# Fitting a helical minibinder to a GatB/YqeY domain

The starting design is a 68-residue minibinder with three helices, and its target is a GatB/YqeY domain-containing protein from a Planctomycetota bacterium.

Target: MSVFEEIREDLKDAMRGGDTVARDALRMVLAALKNRRIETGEDLSTEEALRVISQQVKSRQDSLEQYERADREDLAAKERGEIDVLRRYLPEELSDERTREIVQENIAELGIESKRDLGRLMKAVLAEYKGRVSGKLVQQYANEILG

Starting binder: SEAEIQRIAGDIRASINQLAVQVQAPALKRAVARARRRLNRWLRERDEPADRVIDELIDALIDIEFGP

Predicted structure:
């Protein structure tokens, strides 16, 4: 069962159970997935679908920060709930330790010897692990290792 | 419970109203109109189990908005 079909079934359950937070989040994600398919003209791979879902989480995290700064707890709580719903479809973020290991492995595999190749390292790691690693943390570990 | 049924029916009506504004294709407009008539008639007559009608309407709304 594709992640799209899983989200459709979960939306049905949310509507049946009156879970408005899940309903709103899942409807927006399905709309985003549909729009992406229309833009590309082809069915989305699993990786493309997860990328769309990850962007939906990111957008809500940005809104959450704004609502928290404005002391709008009513809106912030809704964003947190929607983020929690959407995260269920994403791979769990890798640990700090595993992230460091991945950076070390890629430095060795790509033959990277200096910070001048940092862009090449970042591209390789983020292409494979986007949404599962912090770009900030990857860069931090790369600087420490190459330093 | 009847309170729960009325709440879900209200949510379904709100979704129907939103889709009526949103959809452009004539076939989708007709599907929205059918869903509205189905809900209104059932609420008036209550001649079928609630869970069956609710499931049918939810499936129809999801198909209208996102495709089969």
């Amino acid at each position: 069962m594709s992640v799209f079909e899983e989200i459709r079934e979960d939306l049905k359950d949310a509507m049946r159970g009156g879970d408005t937070v899940a309903r709103d989040a899942l409807r927006m994600v399905l709309a985003a997935l549909k729009n992406r398919r229309i833009e590309t003209g082809e069915d989305l791979s699993t990786e493309e679908a997860l990328r769309v879902i990850s962007q939906q989480v990111k957008s809500r995290q940005d809104s959450l920060e704004q609502y928290e700064r404005a002391d709008r707890e009513d809106l912030a709580a809704k964003e947190r709930g929607e983020i929690d719903v959407l995260r269920r479809y994403l791979p769990e973020e890798l640990s700090d330790e595993r992230t460091r290991e991945i950076v070390q492995e890629n430095i060795a595999e790509l033959g990277i010897e200096s910070k001048r190749d940092l862009g090449r390292l970042m591209k390789a790691v983020l292409a494979e692990y986007k949404g599962r690693v912090s770009g900030k943390l990857v860069q931090q570990y790369a600087n420490e290792i190459l330093g | 419970s009847e309170a729960e049924i009325q709440r879900i029916a209200g949510d379904i009506r709100a979704s129907i109203n939103q889709l009526a504004v949103q959809v452009q294709a004539p076939a989708l407009k007709r599907a929205v109109a059918r869903a509205r008539r189905r809900l209104n008639r059932w609420l008036r007559e209550r001649d079928e189990p609630a869970d069956r009608v609710i499931d049918e309407l939810i499936d129809a709304l999801i198909d209208i908005e996102f495709g089969p």

Every structure and outcome here comes from computer prediction, and none from an assay.

The binder's helix 3 makes most of the initial contact. Its acidic D55, D59, D63 and E65 form salt bridges with target R16, K12, R8 and R27, respectively. Among them, binder I58 and I62 rest against target K12 and M15, while F66 lies on target R27, L30 and A31. From helix 1, D11 pairs with target R23 and Q18 hydrogen-bonds to target R27.

Each step makes one change to the binder and is compared with the working design, the best one so far.

## Helix 1 and the turn into helix 2

What D11→P does, basically, is reduce predicted binding. Proline makes no steady contact, so the salt bridge to target R23 goes, as does binder Q18's hydrogen bond to target R27. Proline also lacks the backbone NH that a helix relies on, so either lost charge or a disturbed helix 1 could be responsible. D11 stays.

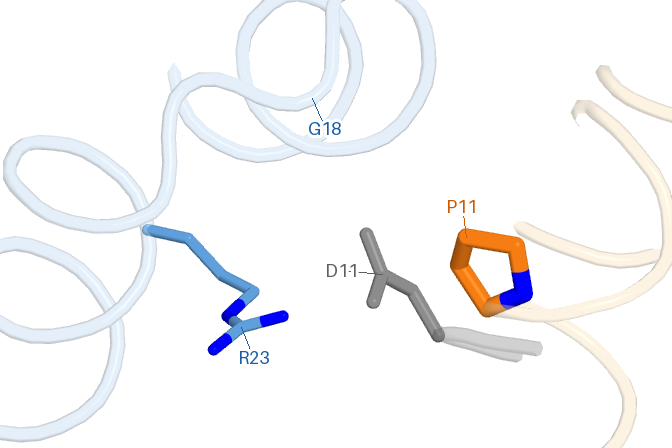
D11→P near target G18 and R23, with the old side chain in gray, the new one in orange and target residues in blue. These views use one predicted model apiece and draw its polar contacts as dashes; a bond that most other predictions lack is treated as absent in the text.

S15→W likely makes a tighter binder, and it enters the working design. Serine only grazes target M15, whereas tryptophan lies against both M15 and R27. Its broad ring plausibly suits the greasy methionine and the arginine's long, flat-tipped side chain.

Nearby contacts shift too. Binder R7 now hydrogen-bonds to the backbone of target M15 and R16, and binder I8 settles against R16. On helix 3, I58 lets go of target R16, and I62 of target K12 and M15.

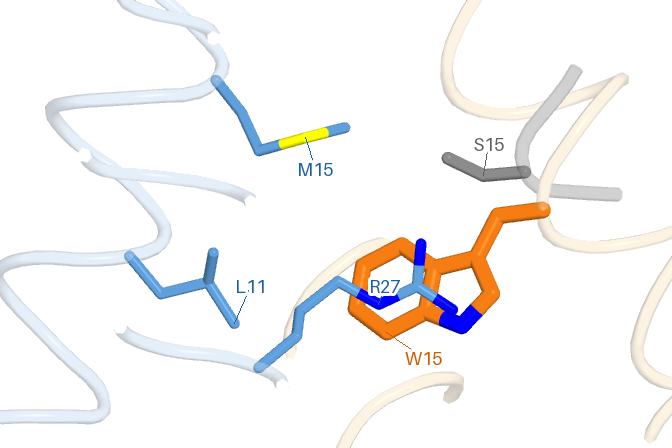
S15→W with target L11, M15 and R27.

The binder with A25→S matches the working design in predicted binding. Neither residue makes lasting contact with the target from this loop, so alanine remains.

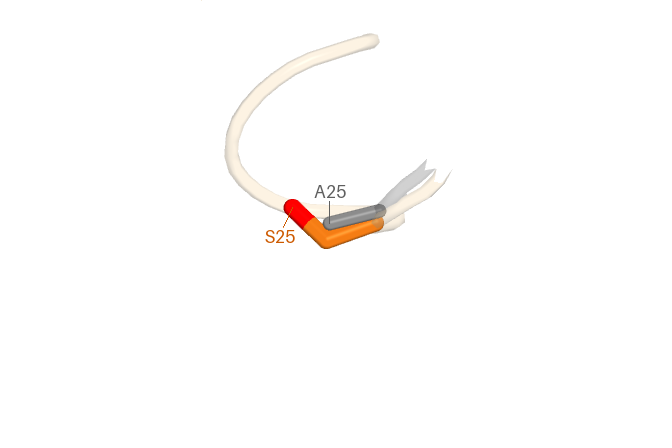
A25→S, with no target residue close enough to draw.

Introducing P26→A leaves the expected affinity where it was. This helix 2 position is off the interface with either side chain, and the proline is kept.

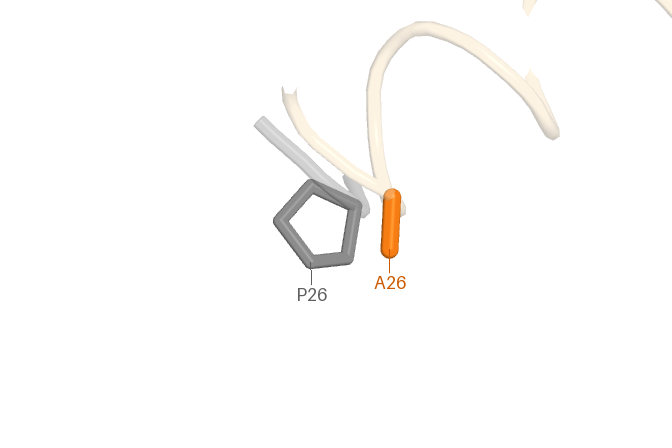
P26→A, with no target residue near enough to show.

## Around target R27

Checked in silico, W15→R looks like a downgrade. Arginine still touches target R27, but it puts positive charge beside positive charge and gives up target M15. Binder I62 regains target K12, while hydrogen bonds are lost from binder R7 to target M15, Q18 to target R27, and D59 to target R8. With serine also behind tryptophan, this spot seems to favor a large, uncharged surface. W15 stays.

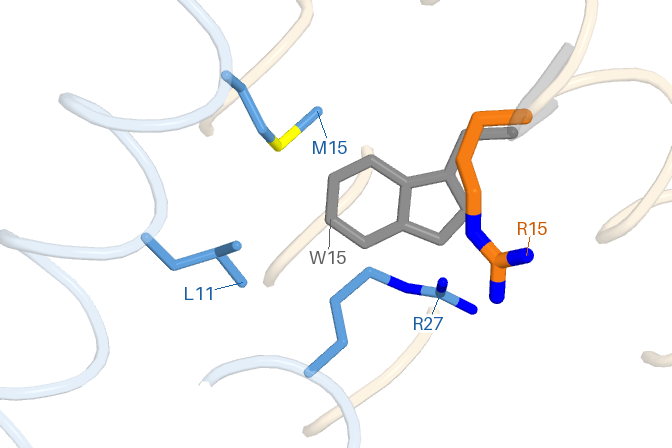
W15→R with target L11, M15 and R27.

For predicted binding, Q18→E is neutral. The hydrogen bond from this helix 1 position to target R27 becomes a salt bridge. That brings no clear gain, perhaps because water competes for the charges, and Q18 remains.

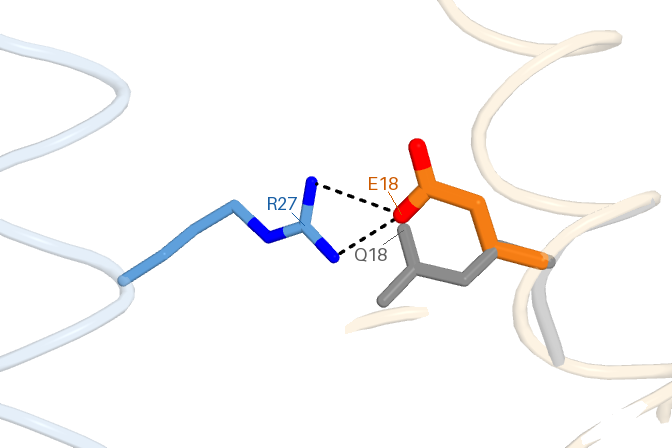
Q18→E beside target R27.

What F66→I does is weaken modelled binding. Near the end of helix 3, phenylalanine covers target R27, L30 and A31 and makes a backbone hydrogen bond with target R37. Isoleucine keeps only L30 of these, touching target F4 and K34 instead, and binder R7 loses its bond to target M15. A shorter, branched side chain probably cannot cover the patch as a flat ring does. F66 is retained.

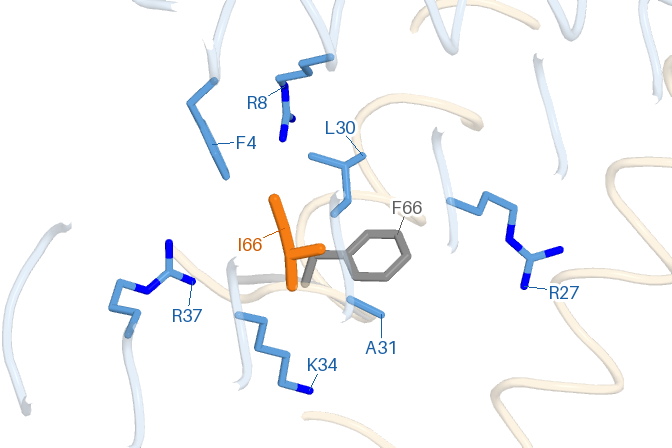
F66→I among target F4, R8, R27, L30, A31, K34 and R37.

D55→E likely makes the binder neither tighter nor looser. The longer helix 3 side chain still leans on target K12, but its salt bridge moves from target R16 to K12, and it comes near the like-charged target E9. This looks like an even trade, and D55 stays.

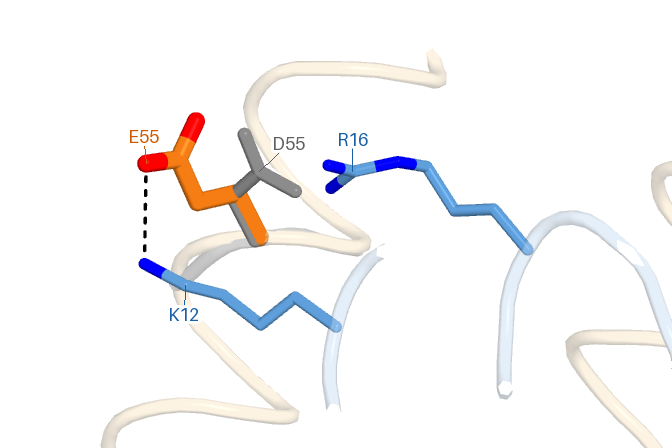
D55→E with target K12 and R16.

The binder with Q18→M is predicted to keep pace with the working design. Methionine loses the hydrogen bond and only brushes target R27. Since glutamine, glutamate and methionine fare alike, a polar link from here appears to count for little. Q18 is kept.

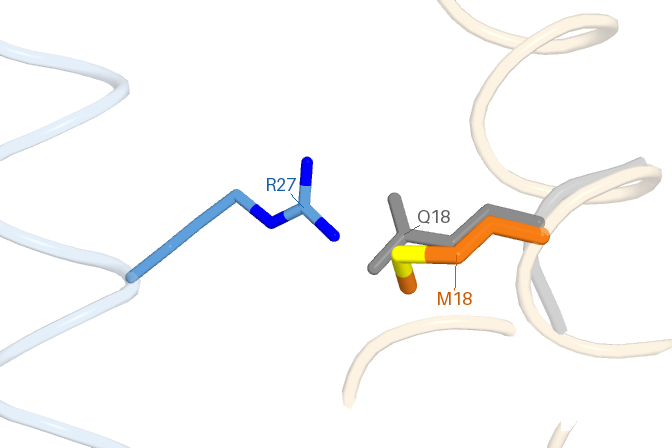
Q18→M beside target R27.

## The patch at target K12, M15 and R16

Introducing I8→V preserves the computed affinity. Valine rests against target R16 from helix 1 just as isoleucine does, so the extra carbon seems dispensable. The working design keeps I8.

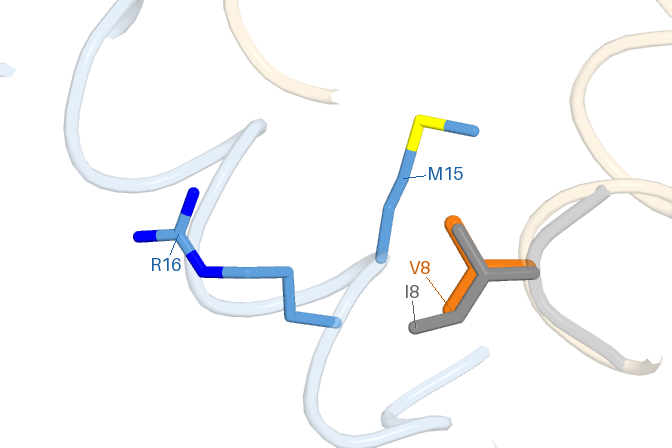
I8→V with target M15 and R16.

In the model, I58→L looks like an upgrade, and it joins the working design. Both side chains reach from helix 3 to target K12 and M15. Binder I62 recovers its contact with K12, while binder D59 comes near the like-charged target E9. These contacts do not clearly explain the gain. Leucine branches farther from the backbone and generally suits helices better, which may let it sit more snugly.

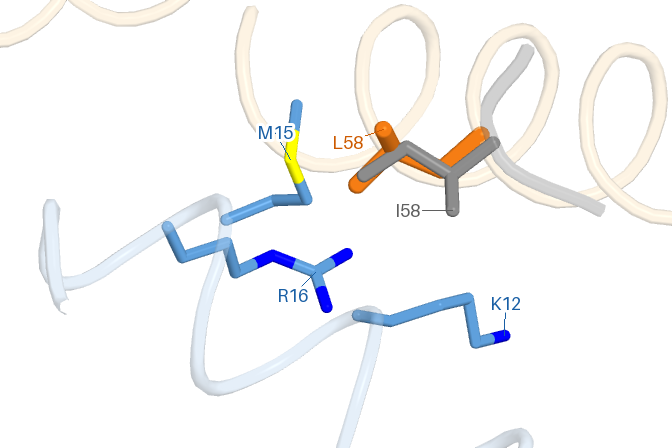
I58→L with target K12, M15 and R16.

## Back around target R27

Q18→E, now tried with L58 in place, is neutral for predicted binding. A salt bridge to target R27 again replaces the hydrogen bond without a clear benefit, so glutamine stays.

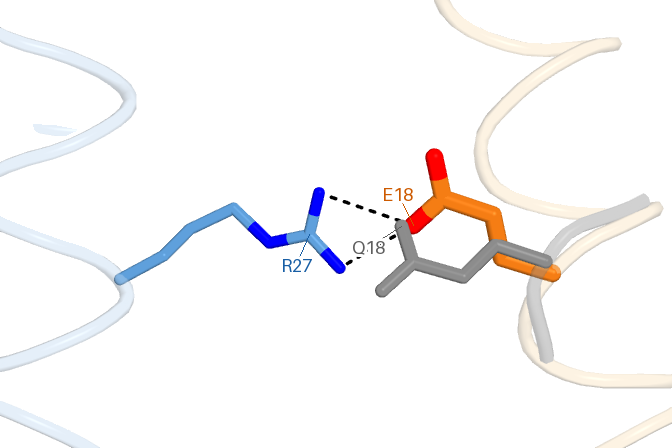
Q18→E next to target R27.

What F66→M does is lower expected binding. Methionine holds on to target L30 and the backbone bond with R37, but trades target R27 and A31 for F4. Binder W15 picks up target L11, and binder D59 loses its backbone bond with target R8. Both replacements at position 66 are hydrophobic and both leave R27 and A31, suggesting that the ring's shape matters. F66 remains.

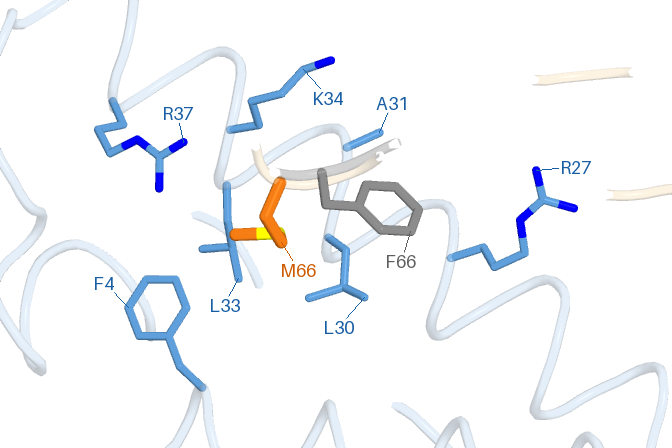
F66→M among target F4, R27, L30, A31, L33, K34 and R37.

## Along helices 1 and 3

L58→R likely makes a far looser binder. Arginine still touches target M15 and hydrogen-bonds to its backbone, but leaves target K12. Binder R7 loses its bonds to the backbone of target M15 and R16, and binder I8 comes off R16. A long, positive side chain probably fits poorly between the target's K12 and R16, and may displace helix 1's contacts. L58 stays.

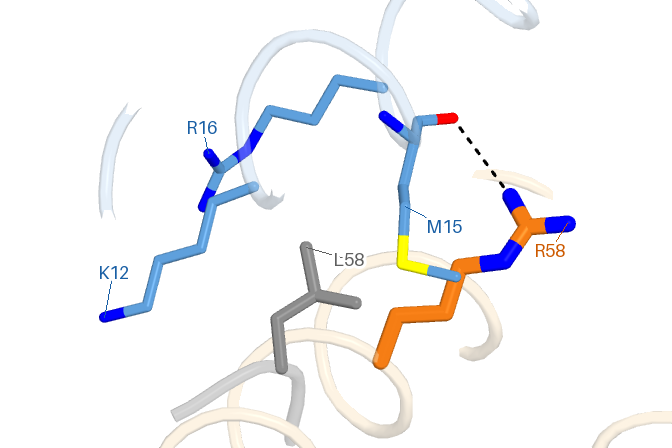
L58→R with target K12, M15 and R16.

The binder with L19→A equals the working design in the prediction. Neither side chain engages the target steadily from this part of helix 1, and leucine is kept.

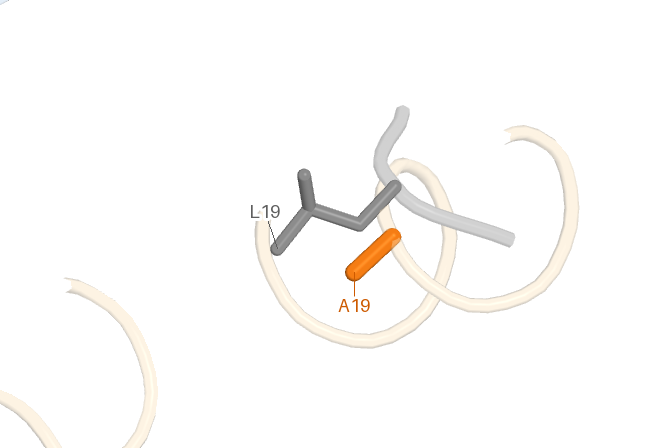
L19→A, with no target residue close enough to draw.

Introducing I54→Q keeps the predicted affinity about the same. Either residue only skims target R16 from helix 3, which may be why a polar one is tolerated. Binder D59 gains some packing against target R8, but I54 remains.

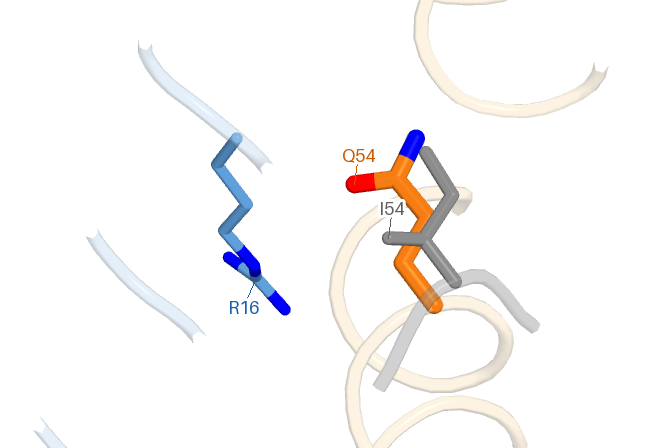
I54→Q near target R16.

Computationally, I12→L looks like a wash. Neither isomer makes a lasting target contact from helix 1, so isoleucine stays.

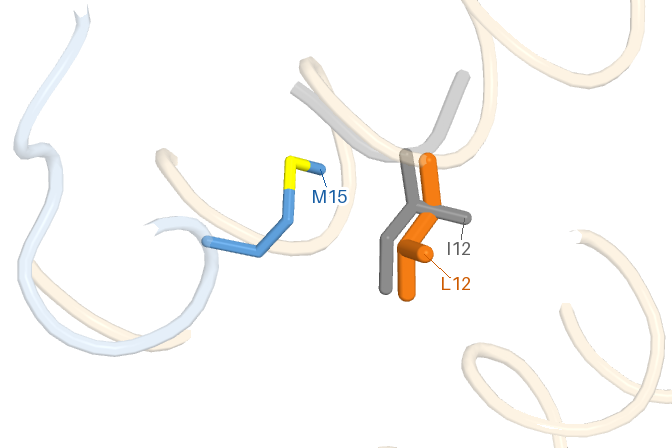
I12→L near target M15.

For modelled binding, I62→M is neutral. Methionine covers the same target R8, L11 and K12 from helix 3. Binder D51 gains a backbone hydrogen bond with target R16 and binder D55 leans on target K12, while binder D59 loses its backbone bond with target R8. Either hydrophobic side chain seems to serve, and I62 is kept.

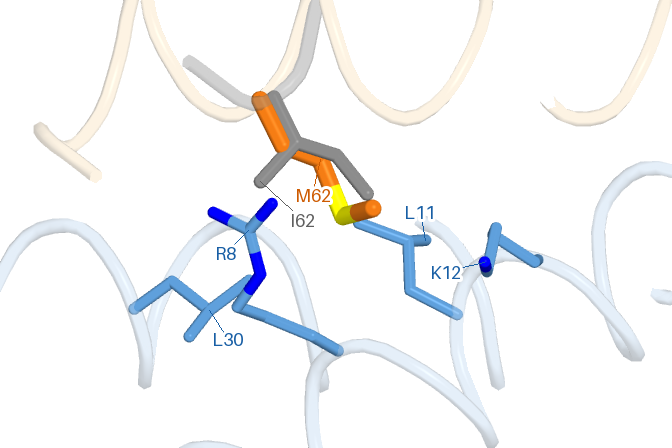
I62→M with target R8, L11, K12 and L30.

D59→N leaves predicted binding essentially as it was. On helix 3, aspartate forms salt bridges with target R8 and K12 and a backbone bond with R8, but sits near target E9. Asparagine keeps only K12, through packing and a hydrogen bond, and binder I54 moves against target R16. Relief from repulsion by E9 may offset the lost attraction. D59 stays.

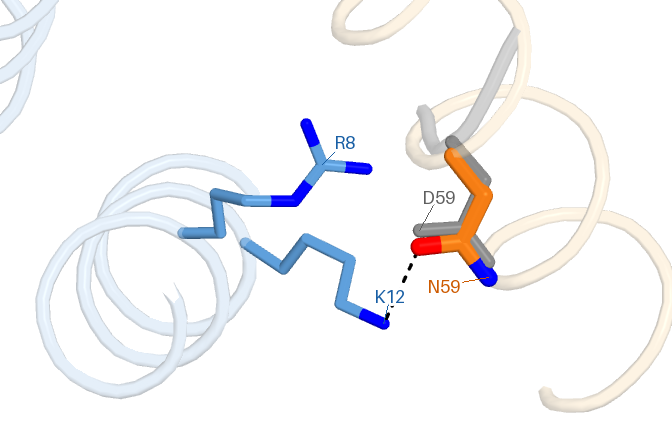
D59→N with target R8 and K12.

## What this target wants

The best design carries S15→W and I58→L. It is predicted to bind far better than the start, with a confidently modelled interface.

Final binder: SEAEIQRIAGDIRAWINQLAVQVQAPALKRAVARARRRLNRWLRERDEPADRVIDELLDALIDIEFGP

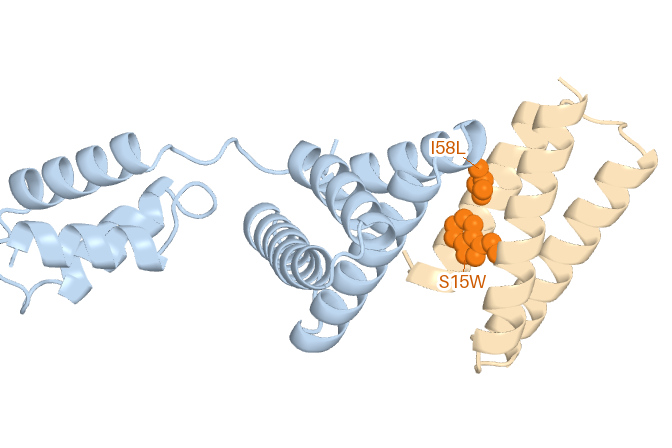
The final complex, with the target in pale blue, the binder in pale orange and the side chains that differ from the start as orange spheres.

The predictions favor well-shaped hydrophobic side chains at three binder positions: tryptophan at 15 across target M15 and R27, leucine at 58 against target K12 and M15, and phenylalanine at 66 over target R27, L30 and A31. Nonpolar contacts at binder positions 8 and 62 are more forgiving, accepting valine and methionine, respectively.

Around these, the binder's acidic D55, D59, D63 and E65 meet the target's basic R8, K12, R16 and R27, and binder R7 holds the backbone of target M15 and R16. Individual charge pairs are not always decisive, since adding one at 18 or removing the charge at 59 makes little predicted difference. R7, D63 and E65 are untested, and the swaps at 12, 19, 25, 26 and 54, which have little or no target contact, are neutral.

The predictions argue against proline at 11, against giving up the ring at 66, and against arginine on this positively charged surface at 15 or, above all, at 58.